# Fitting a minibinder to the UPF0250 protein RP29_08715

A binder for this site on the Acidovorax UPF0250 protein RP29_08715 faces a problem of mixed chemistry. Aromatic and aliphatic side chains lie across the target's strands and helices, with charged groups close beside them. Covering nonpolar surface is generally favorable, but taking water away from a charge is costly unless a polar partner takes its place.

Target sequence: MTSSVPPSSNGLDDTTPDPRKDSLIEYPCLFPVKVMGLKTDDFFLQMAALAQRHDPFLDPASIAQRDSSSGKYISLTITITATSREHLDNFYRALTSHPLVKYAL

Starting minibinder, 69 residues: NKIEKMAKYLFKKAKILYGMDDGFSEAQLDYWIEWNGEEEGFSEKEIKEIKKLFRKEAKKEAPGLIKEQ

Modelled complex:
Amino acid sequence: MTSSVPPSSNGLDDTTPDPRKDSLIEYPCLFPVKVMGLKTDDFFLQMAALAQRHDPFLDPASIAQRDSSSGKYISLTITITATSREHLDNFYRALTSHPLVKYAL
Amino acid sequence: NKIEKMAKYLFKKAKILYGMDDGFSEAQLDYWIEWNGEEEGFSEKEIKEIKKLFRKEAKKEAPGLIKEQ
């Protein structure tokens, strides 16, 4: 029996992939989300706390910050380790529903 | 027409962040379009069309918005 199993074995990924979704995201992954809000004393701290609730290993020092050209807004890039579509959805829902967040991508 | 309007709306929103930052990966945009499309009640088939129209608009109006991986 020449192992009928090729190196990649077409059966090793059961039915895990869901071809109906056509998703480009493979989990787990480092997923950056950009959030913008008014520049306030609290904004960074509240976003860091929110992100750590969804990814306890996230280091707040890894969160990138940029002021808008006017200085009125601040943009954060928060990169979490997303473990599933549901995990990423929960984080994204928390961001987009937060009262200090004006916009997230 | 509803699909086209949604694609243009999402493109306009993405341009706001693109003007403040660097572009977005294919995966970021796919997730974001899926999220917004699902929230607005579009089907998976409609969301695929929204993605297609979004990319068409981006290539025409903002070629650097979508980053090469």
């Amino acid at each position: 029996m020449t192992s009928s199993v090729p190196p990649s074995s077409n059966g090793l990924d059961d039915t895990t992939p869901d071809p109906r979704k056509d998703s480009l995201i493979e989990y787990p992954c480092l997923f950056p989300v950009k959030v913008m809000g008014l520049k306030t004393d609290d904004f960074f701290l509240q976003m860091a706390a929110l992100a750590q609730r969804h990814d306890p290993f996230l280091d707040p020092a890894s969160i990138a910050q940029r002021d808008s050209s006017s200085g009125k807004y601040i943009s954060l890039t928060i990169t979490i380790t997303a473990t599933s579509r549901e995990h990423l959805d929960n984080f994204y829902r928390a961001l987009t529903s937060h009262p200090l967040v004006k916009y997230a991508l | 027409n509803k699909i086209e309007k949604m694609a243009k709306y999402l493109f306009k929103k993405a341009k706001i962040l693109y003007g403040m930052d660097d572009g977005f990966s294919e995966a970021q945009l796919d997730y974001w379009i899926e999220w917004n499309g699902e929230e607005e009640g579009f089907s998976e088939k409609e969301i695929k069309e929204i993605k297609k129209l979004f990319r068409k608009e981006a290539k025409k109006e903002a070629p650097g918005l979508i980053k090469e991986q």

All structures and binding effects described here are computed, not measured.

At the start, the binder's first helix lies against target M36, Y103 and L105, the following loop meets target K34 and R66, and the second helix reaches target F31, P32 and the helix bearing Y92. Each design is compared with the parent sequence, meaning the best so far, and its replacements are carried forward only where stated.

## M20W

Computed for M20W: essentially unaltered binding to the target. Binder M20, in the first helix, rests on target M36. Tryptophan also reaches target D67, S68, Y73 and S75 and makes a backbone hydrogen bond with R66, but binder D21 loses its salt bridge to that arginine. The gains and the loss may cancel.

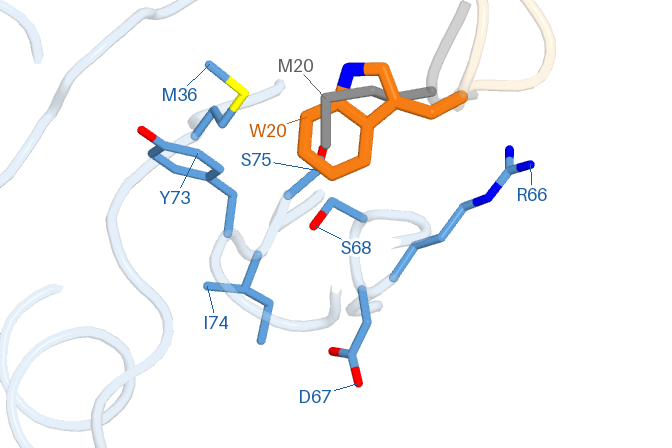
M20W, with the old side chain gray, the new one orange, and target residues including M36, R66 and Y73 blue. The close-ups each come from a single predicted structure, whose polar contacts are dashed; the text counts only contacts that most of the models share.

## A14R/M20I

By the model's reckoning, the A14R/M20I variant is a weaker binder than the parent sequence. Binder A14, in the first helix, only grazes target L105, so arginine may crowd a charge against it, while branched isoleucine may fit target M36 less well than methionine. No reliable pose is available to check either idea.

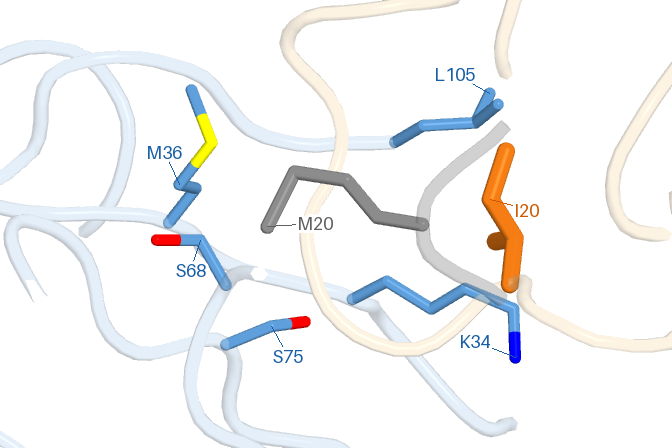
M20I laid onto the parent's pose, near target M36, S68 and S75.

## A14L/L17K/Q28V

A14L/L17K/Q28V leaves the binder's predicted hold on the target far looser. In the parent sequence, binder L17 lies against target Y103 and L105, and binder Q28 hydrogen-bonds to the backbone of target P32. The variant cannot be placed with confidence, but lysine plausibly suits that nonpolar patch poorly, and a valine side chain cannot hydrogen-bond.

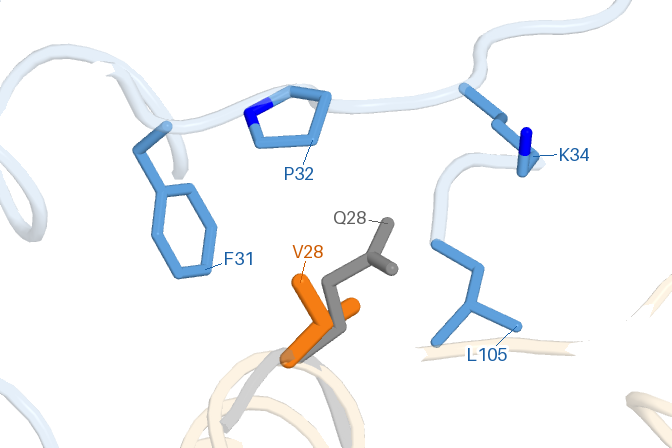
Q28V laid onto the parent's pose, near target F31 and P32.

## A14L/Q28G/E38G

Predicted affinity for A14L/Q28G/E38G declines from that of the parent sequence. The design enlarges binder A14 and strips two second-helix side chains: Q28, which meets target P32, and E38, which skims target R85. Glycine tends to destabilize helices, a possible cause here, though the bound geometry is uncertain.

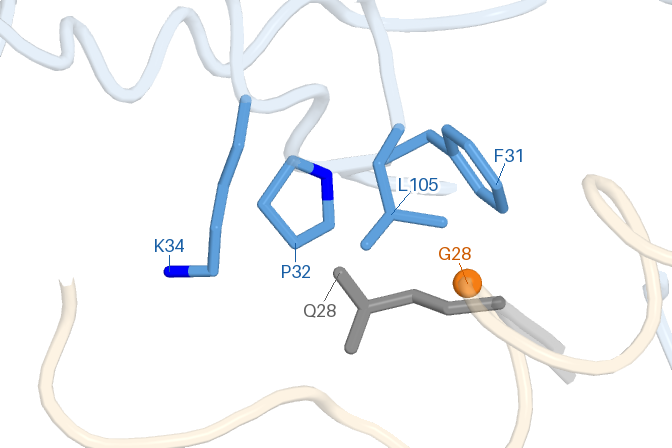
Q28G beside target F31, P32, K34 and L105.

## Q28T/E44Y

Computed for Q28T/E44Y: about the same binding. Binder position 28 trades its hydrogen bond and packing at target P32 for contact with target F31. In the third helix, binder Y44 touches and hydrogen-bonds to target D22, while binder D21 loses its bridge to target R66. Glutamine thus seems replaceable at position 28, at least in this combination.

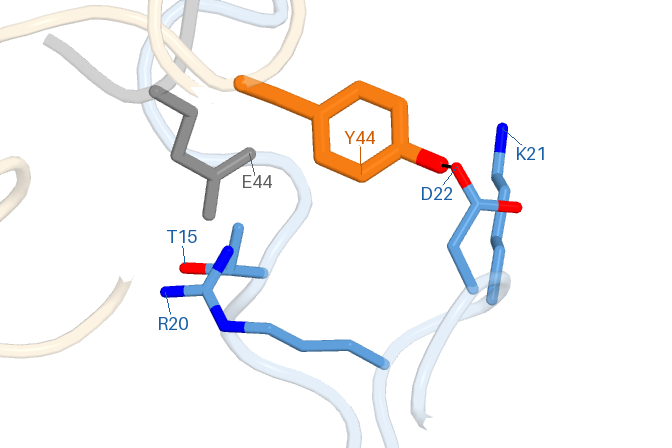
E44Y beside target T15, R20, K21 and D22.

## L17H/D21I/R55K

The model rates L17H/D21I/R55K a much weaker binder than the parent sequence. Histidine brings polarity to the contact with target Y103 and L105, and isoleucine removes the loop charge that pairs with target K34 and R66. Binder R55 has no lasting target contact. Without a trustworthy pose, the effects cannot be separated.

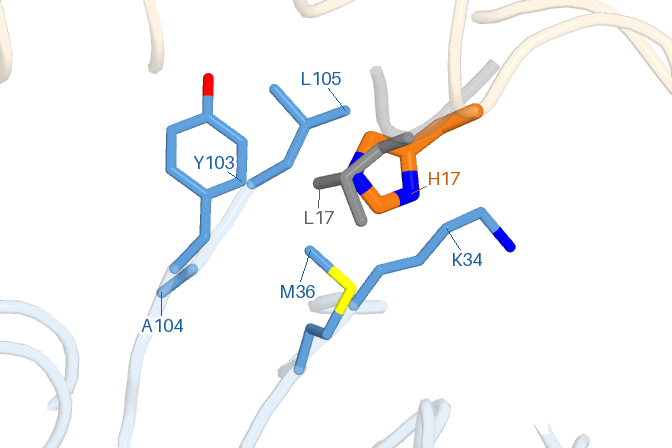
L17H among target M36, Y103 and L105.

## K13I

K13I leaves the modelled hold on the target tighter. Both side chains lean on target Y103 from the first helix, but isoleucine offers the ring a compact, uncharged surface. Neighbors adjust too: binder I16 gains target M36 and binder L29 gains target L105, although binder L17 leaves Y103. Better nonpolar packing is the likely explanation, and this design becomes the parent sequence.

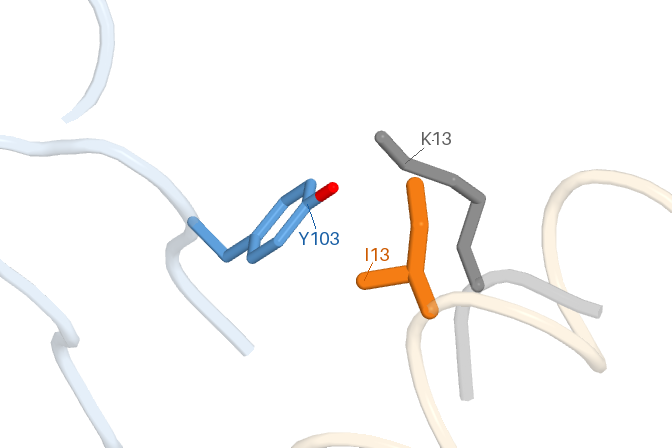
K13I beside target Y103.

## M20Q/D21G/W35F

Expected affinity for M20Q/D21G/W35F falls steeply. In the new parent sequence, binder M20 nestles among target M36, S68, Y73, I74 and S75, binder D21 pairs with target K34 and R66, and binder W35 covers target Y92 and R93. Added polarity, a lost charge or a smaller ring could each matter, and the pose is too uncertain to say which.

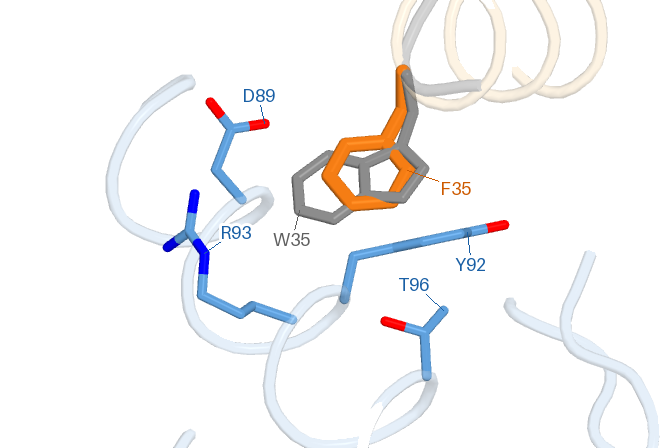
W35F laid onto the parent's pose, near target D89, Y92 and R93.

## L17I/Q28I/Y31F

Computed for L17I/Q28I/Y31F: weaker binding. Binder Y31, in the second helix, sits among target I25, F31, R85, L88 and Y92 and hydrogen-bonds to D89. The variant docks differently, with the new phenylalanine on target M36 and Y103, and binder I17 on target F31, Y92 and L105. The polar groups lost at positions 28 and 31 may help set the binder's orientation.

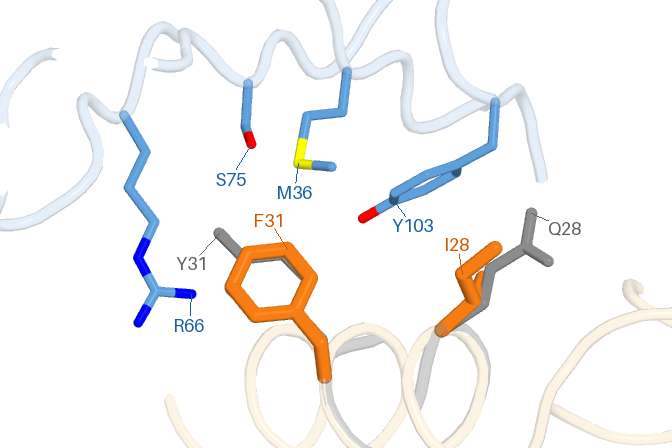
Y31F and Q28I near target M36 and Y103, with the old binder laid onto the new pose.

## G23M

By the model's reckoning, G23M binds more weakly than the parent sequence. This loop glycine lightly brushes target K34, and methionine finds no stable partner. Binder E38 gains a salt bridge to target R20, but binder D21 and L29 lose their packing on target K34 and L105, respectively. The loop may need glycine's backbone freedom.

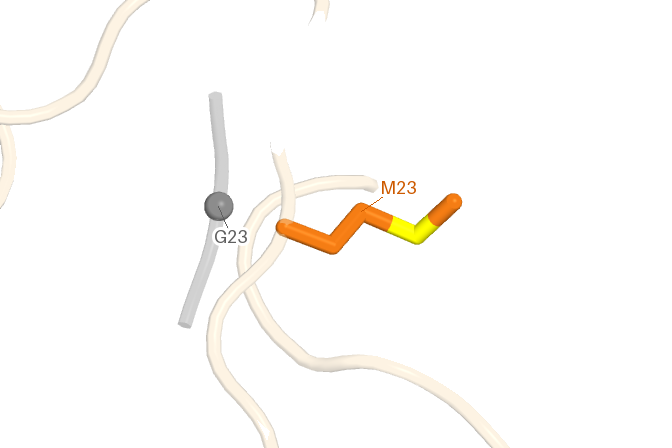
G23M, with no target residue close enough to be drawn.

## I16M/Y31E

I16M/Y31E leaves the predicted grip far looser. Binder I16 normally touches target M36 and Y103, and methionine at least keeps that position nonpolar. Glutamate, however, swaps an enclosed aromatic ring for a negative charge near target D89. That seems the likelier cause, although it is not isolated and no dependable pose emerges.

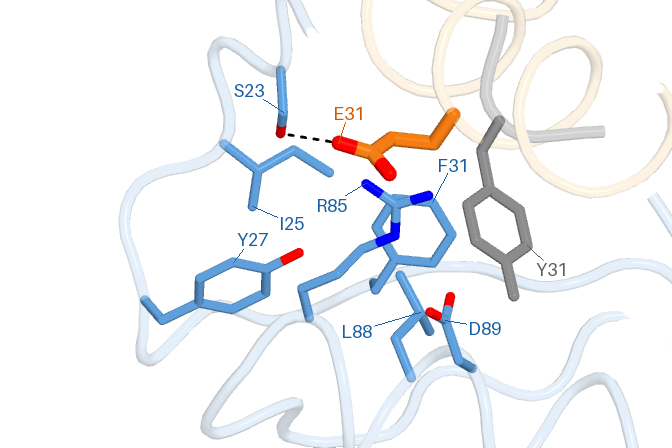
Y31E among target I25, F31, R85, L88 and D89.

## A27Q/Y31M/K51V

Modelled affinity for A27Q/Y31M/K51V drops sharply from that of the parent sequence. Binder A27 rests against target L24, whereas binder K51 has no regular partner. The variant's placement is unresolved. Glutamine may crowd its site, and methionine, though nonpolar, supplies neither tyrosine's ring nor its hydroxyl.

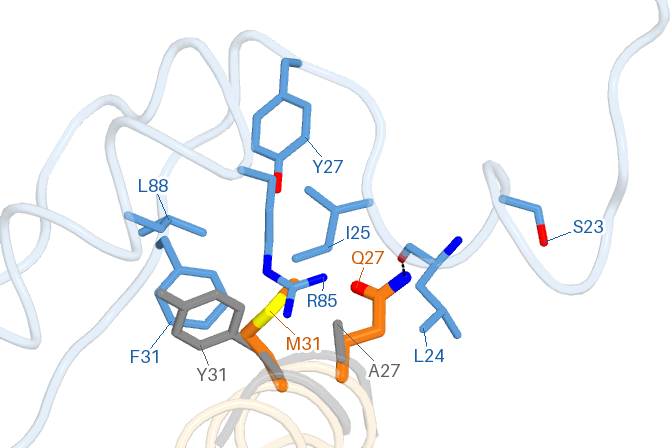
Y31M and A27Q near target L24, I25, F31 and L88.

## D30A/W32F/E34M

Computed for D30A/W32F/E34M: tighter binding. All three lie in the second helix. Binder D30 scarcely reaches target L24, whereas alanine makes a backbone hydrogen bond with target R20. Binder F32 keeps target L105 but gives up tryptophan's contact with Y92 and its hydrogen bond to the A104 backbone. Binder M34 rests on target R85 in place of a salt bridge, and binder Y31 stops packing against target R85 and D89.

These contacts do not readily explain the gain. All three replacements enter the parent sequence.

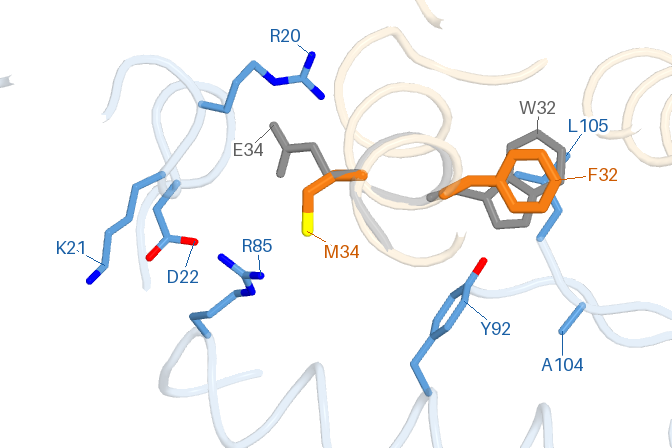
W32F and E34M near target R85, Y92, A104 and L105.

## D21G/M34E

The model judges D21G/M34E a stronger binder than the parent sequence. Glycine surrenders the loop's salt bridges to target K34 and R66, and the restored binder E34 leaves target R85 to graze S23. Meanwhile, binder L17 gains target K34 and Y103. Exposed salt bridges often contribute little, and a more pliable loop may let the first helix settle better. Both replacements are carried forward.

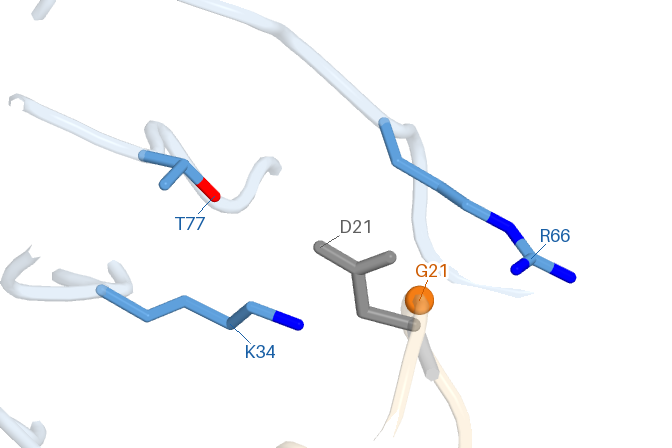
D21G beside target K34, R66 and T77.

## I13L/M20E/E44W

I13L/M20E/E44W loosens the computed hold on the target. Leucine still meets target Y103, and tryptophan adds target T16, P17 and P19. Binder E20, however, abandons methionine's pocket around target M36 and Y73, making only a backbone hydrogen bond with target R66. That lost packing may outweigh the additions, including new backbone hydrogen bonds involving binder L17 and Q28.

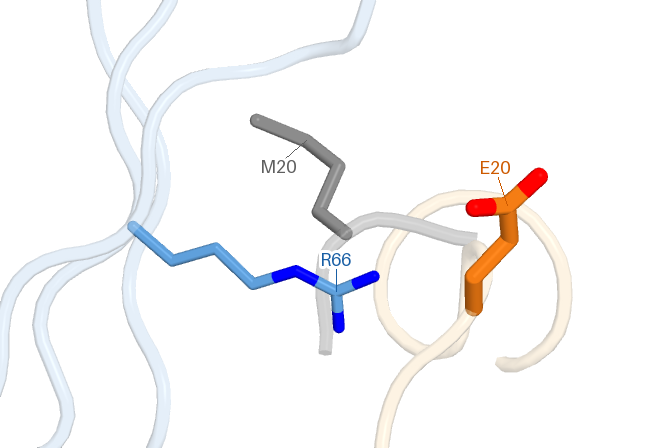
M20E near target R66, with the old binder laid onto the new pose.

## I13W/A14V

Predicted affinity for I13W/A14V shows a large decline. Tryptophan keeps the contact with target Y103, and valine presses on target L105, which alanine hardly reaches. Elsewhere, binder M20 loses target Y73 and binder L29 loses target L105. Extra bulk on the first helix may wedge the surfaces apart.

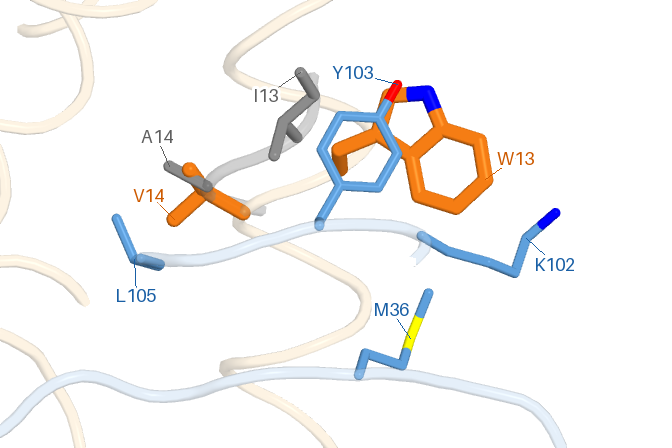
I13W and A14V near target M36, Y103 and L105.

## R55H

Computed for R55H: practically unchanged binding. Neither side chain at this third-helix position keeps contact with the target, which probably explains why the change in size and charge matters so little.

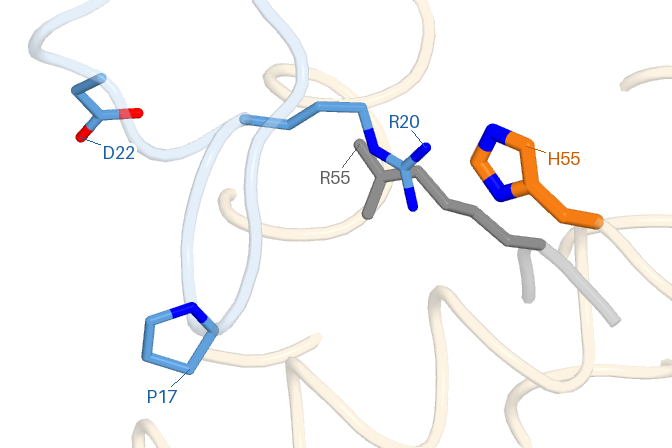
R55H with target P17, R20 and D22.

## D22E/E34L/R55K

By the model's reckoning, D22E/E34L/R55K is a far weaker binder than the parent sequence. Binder D22 has a backbone hydrogen bond with target K34, while the longer glutamate forms salt bridges to target K34 and R66. Binder L34 meets target R20, and binder K55 stays uninvolved. Binder M20 gains target D67, but binder L17 loses target K34 and Y103, so the new charge pairs may come at the expense of more useful packing.

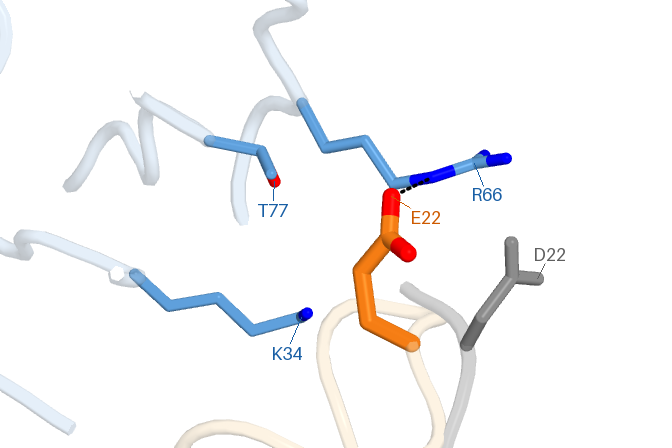
Binder D22E beside target K34, R66 and T77.

## Y9K/M20L/A30D

Y9K/M20L/A30D leaves the expected hold looser. Binder position 9 stays clear of the target, and the restored D30 merely skims target L24. Leucine retains target M36, S68 and S75 but loses Y73, I74 and the backbone hydrogen bond with S75. Its shorter reach may be responsible, though the returning charge at position 30 could contribute.

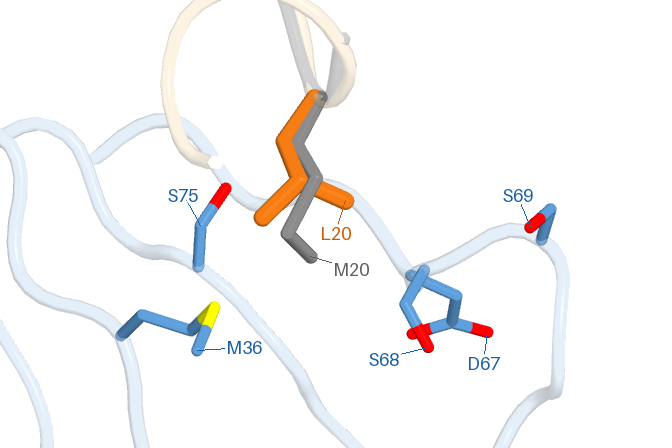
M20L near target M36, S68 and S75, with the old binder laid onto the new pose.

## K13I/D21G/D30A/W32F and what the target favors

The best design overall carries K13I/D21G/D30A/W32F. It is predicted to bind far better than the start, and its interface is modelled with confidence.

Final sequence: NKIEKMAKYLFKIAKILYGMGDGFSEAQLAYFIEWNGEEEGFSEKEIKEIKKLFRKEAKKEAPGLIKEQ

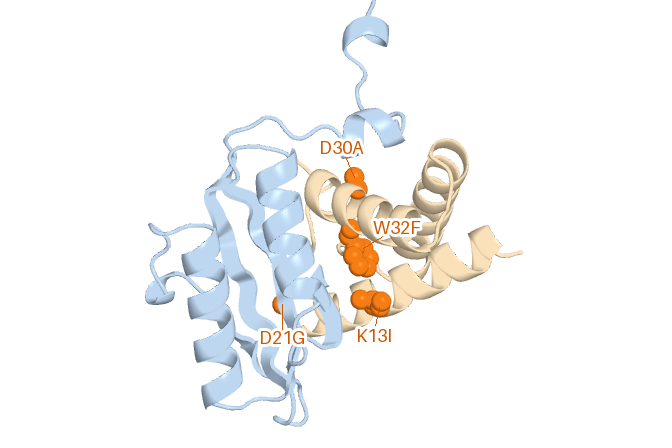
The final complex, with the target pale blue, the binder pale orange and the side chains that differ from the start as orange spheres.

The predictions favor a nonpolar first-helix face of moderate bulk, with binder I13, I16 and L17 together covering target M36, Y103 and L105, and a small residue at position 14. Binder position 20 suits a nonpolar side chain long enough to reach target Y73: methionine serves, and tryptophan matches it in the starting design.

On the second helix, they favor tyrosine at binder position 31, which fits among target I25, F31, L88 and Y92 while hydrogen-bonding to D89. Binder W35 covers target Y92 and R93, binder L29 and F32 join the loop's F24 around target L105, and binder Q28 bonds to the backbone of target P32. In the binder's loop, the preferred sequence has glycines on either side of D22, which makes a backbone hydrogen bond with target K34.

The predictions disfavor designs that put polar or charged residues at binder positions 17 and 20, enlarge positions 14 or 23, or replace Y31, although most of this evidence comes from combined replacements. On this target, they appear to reward well-fitted nonpolar packing more consistently than added salt bridges.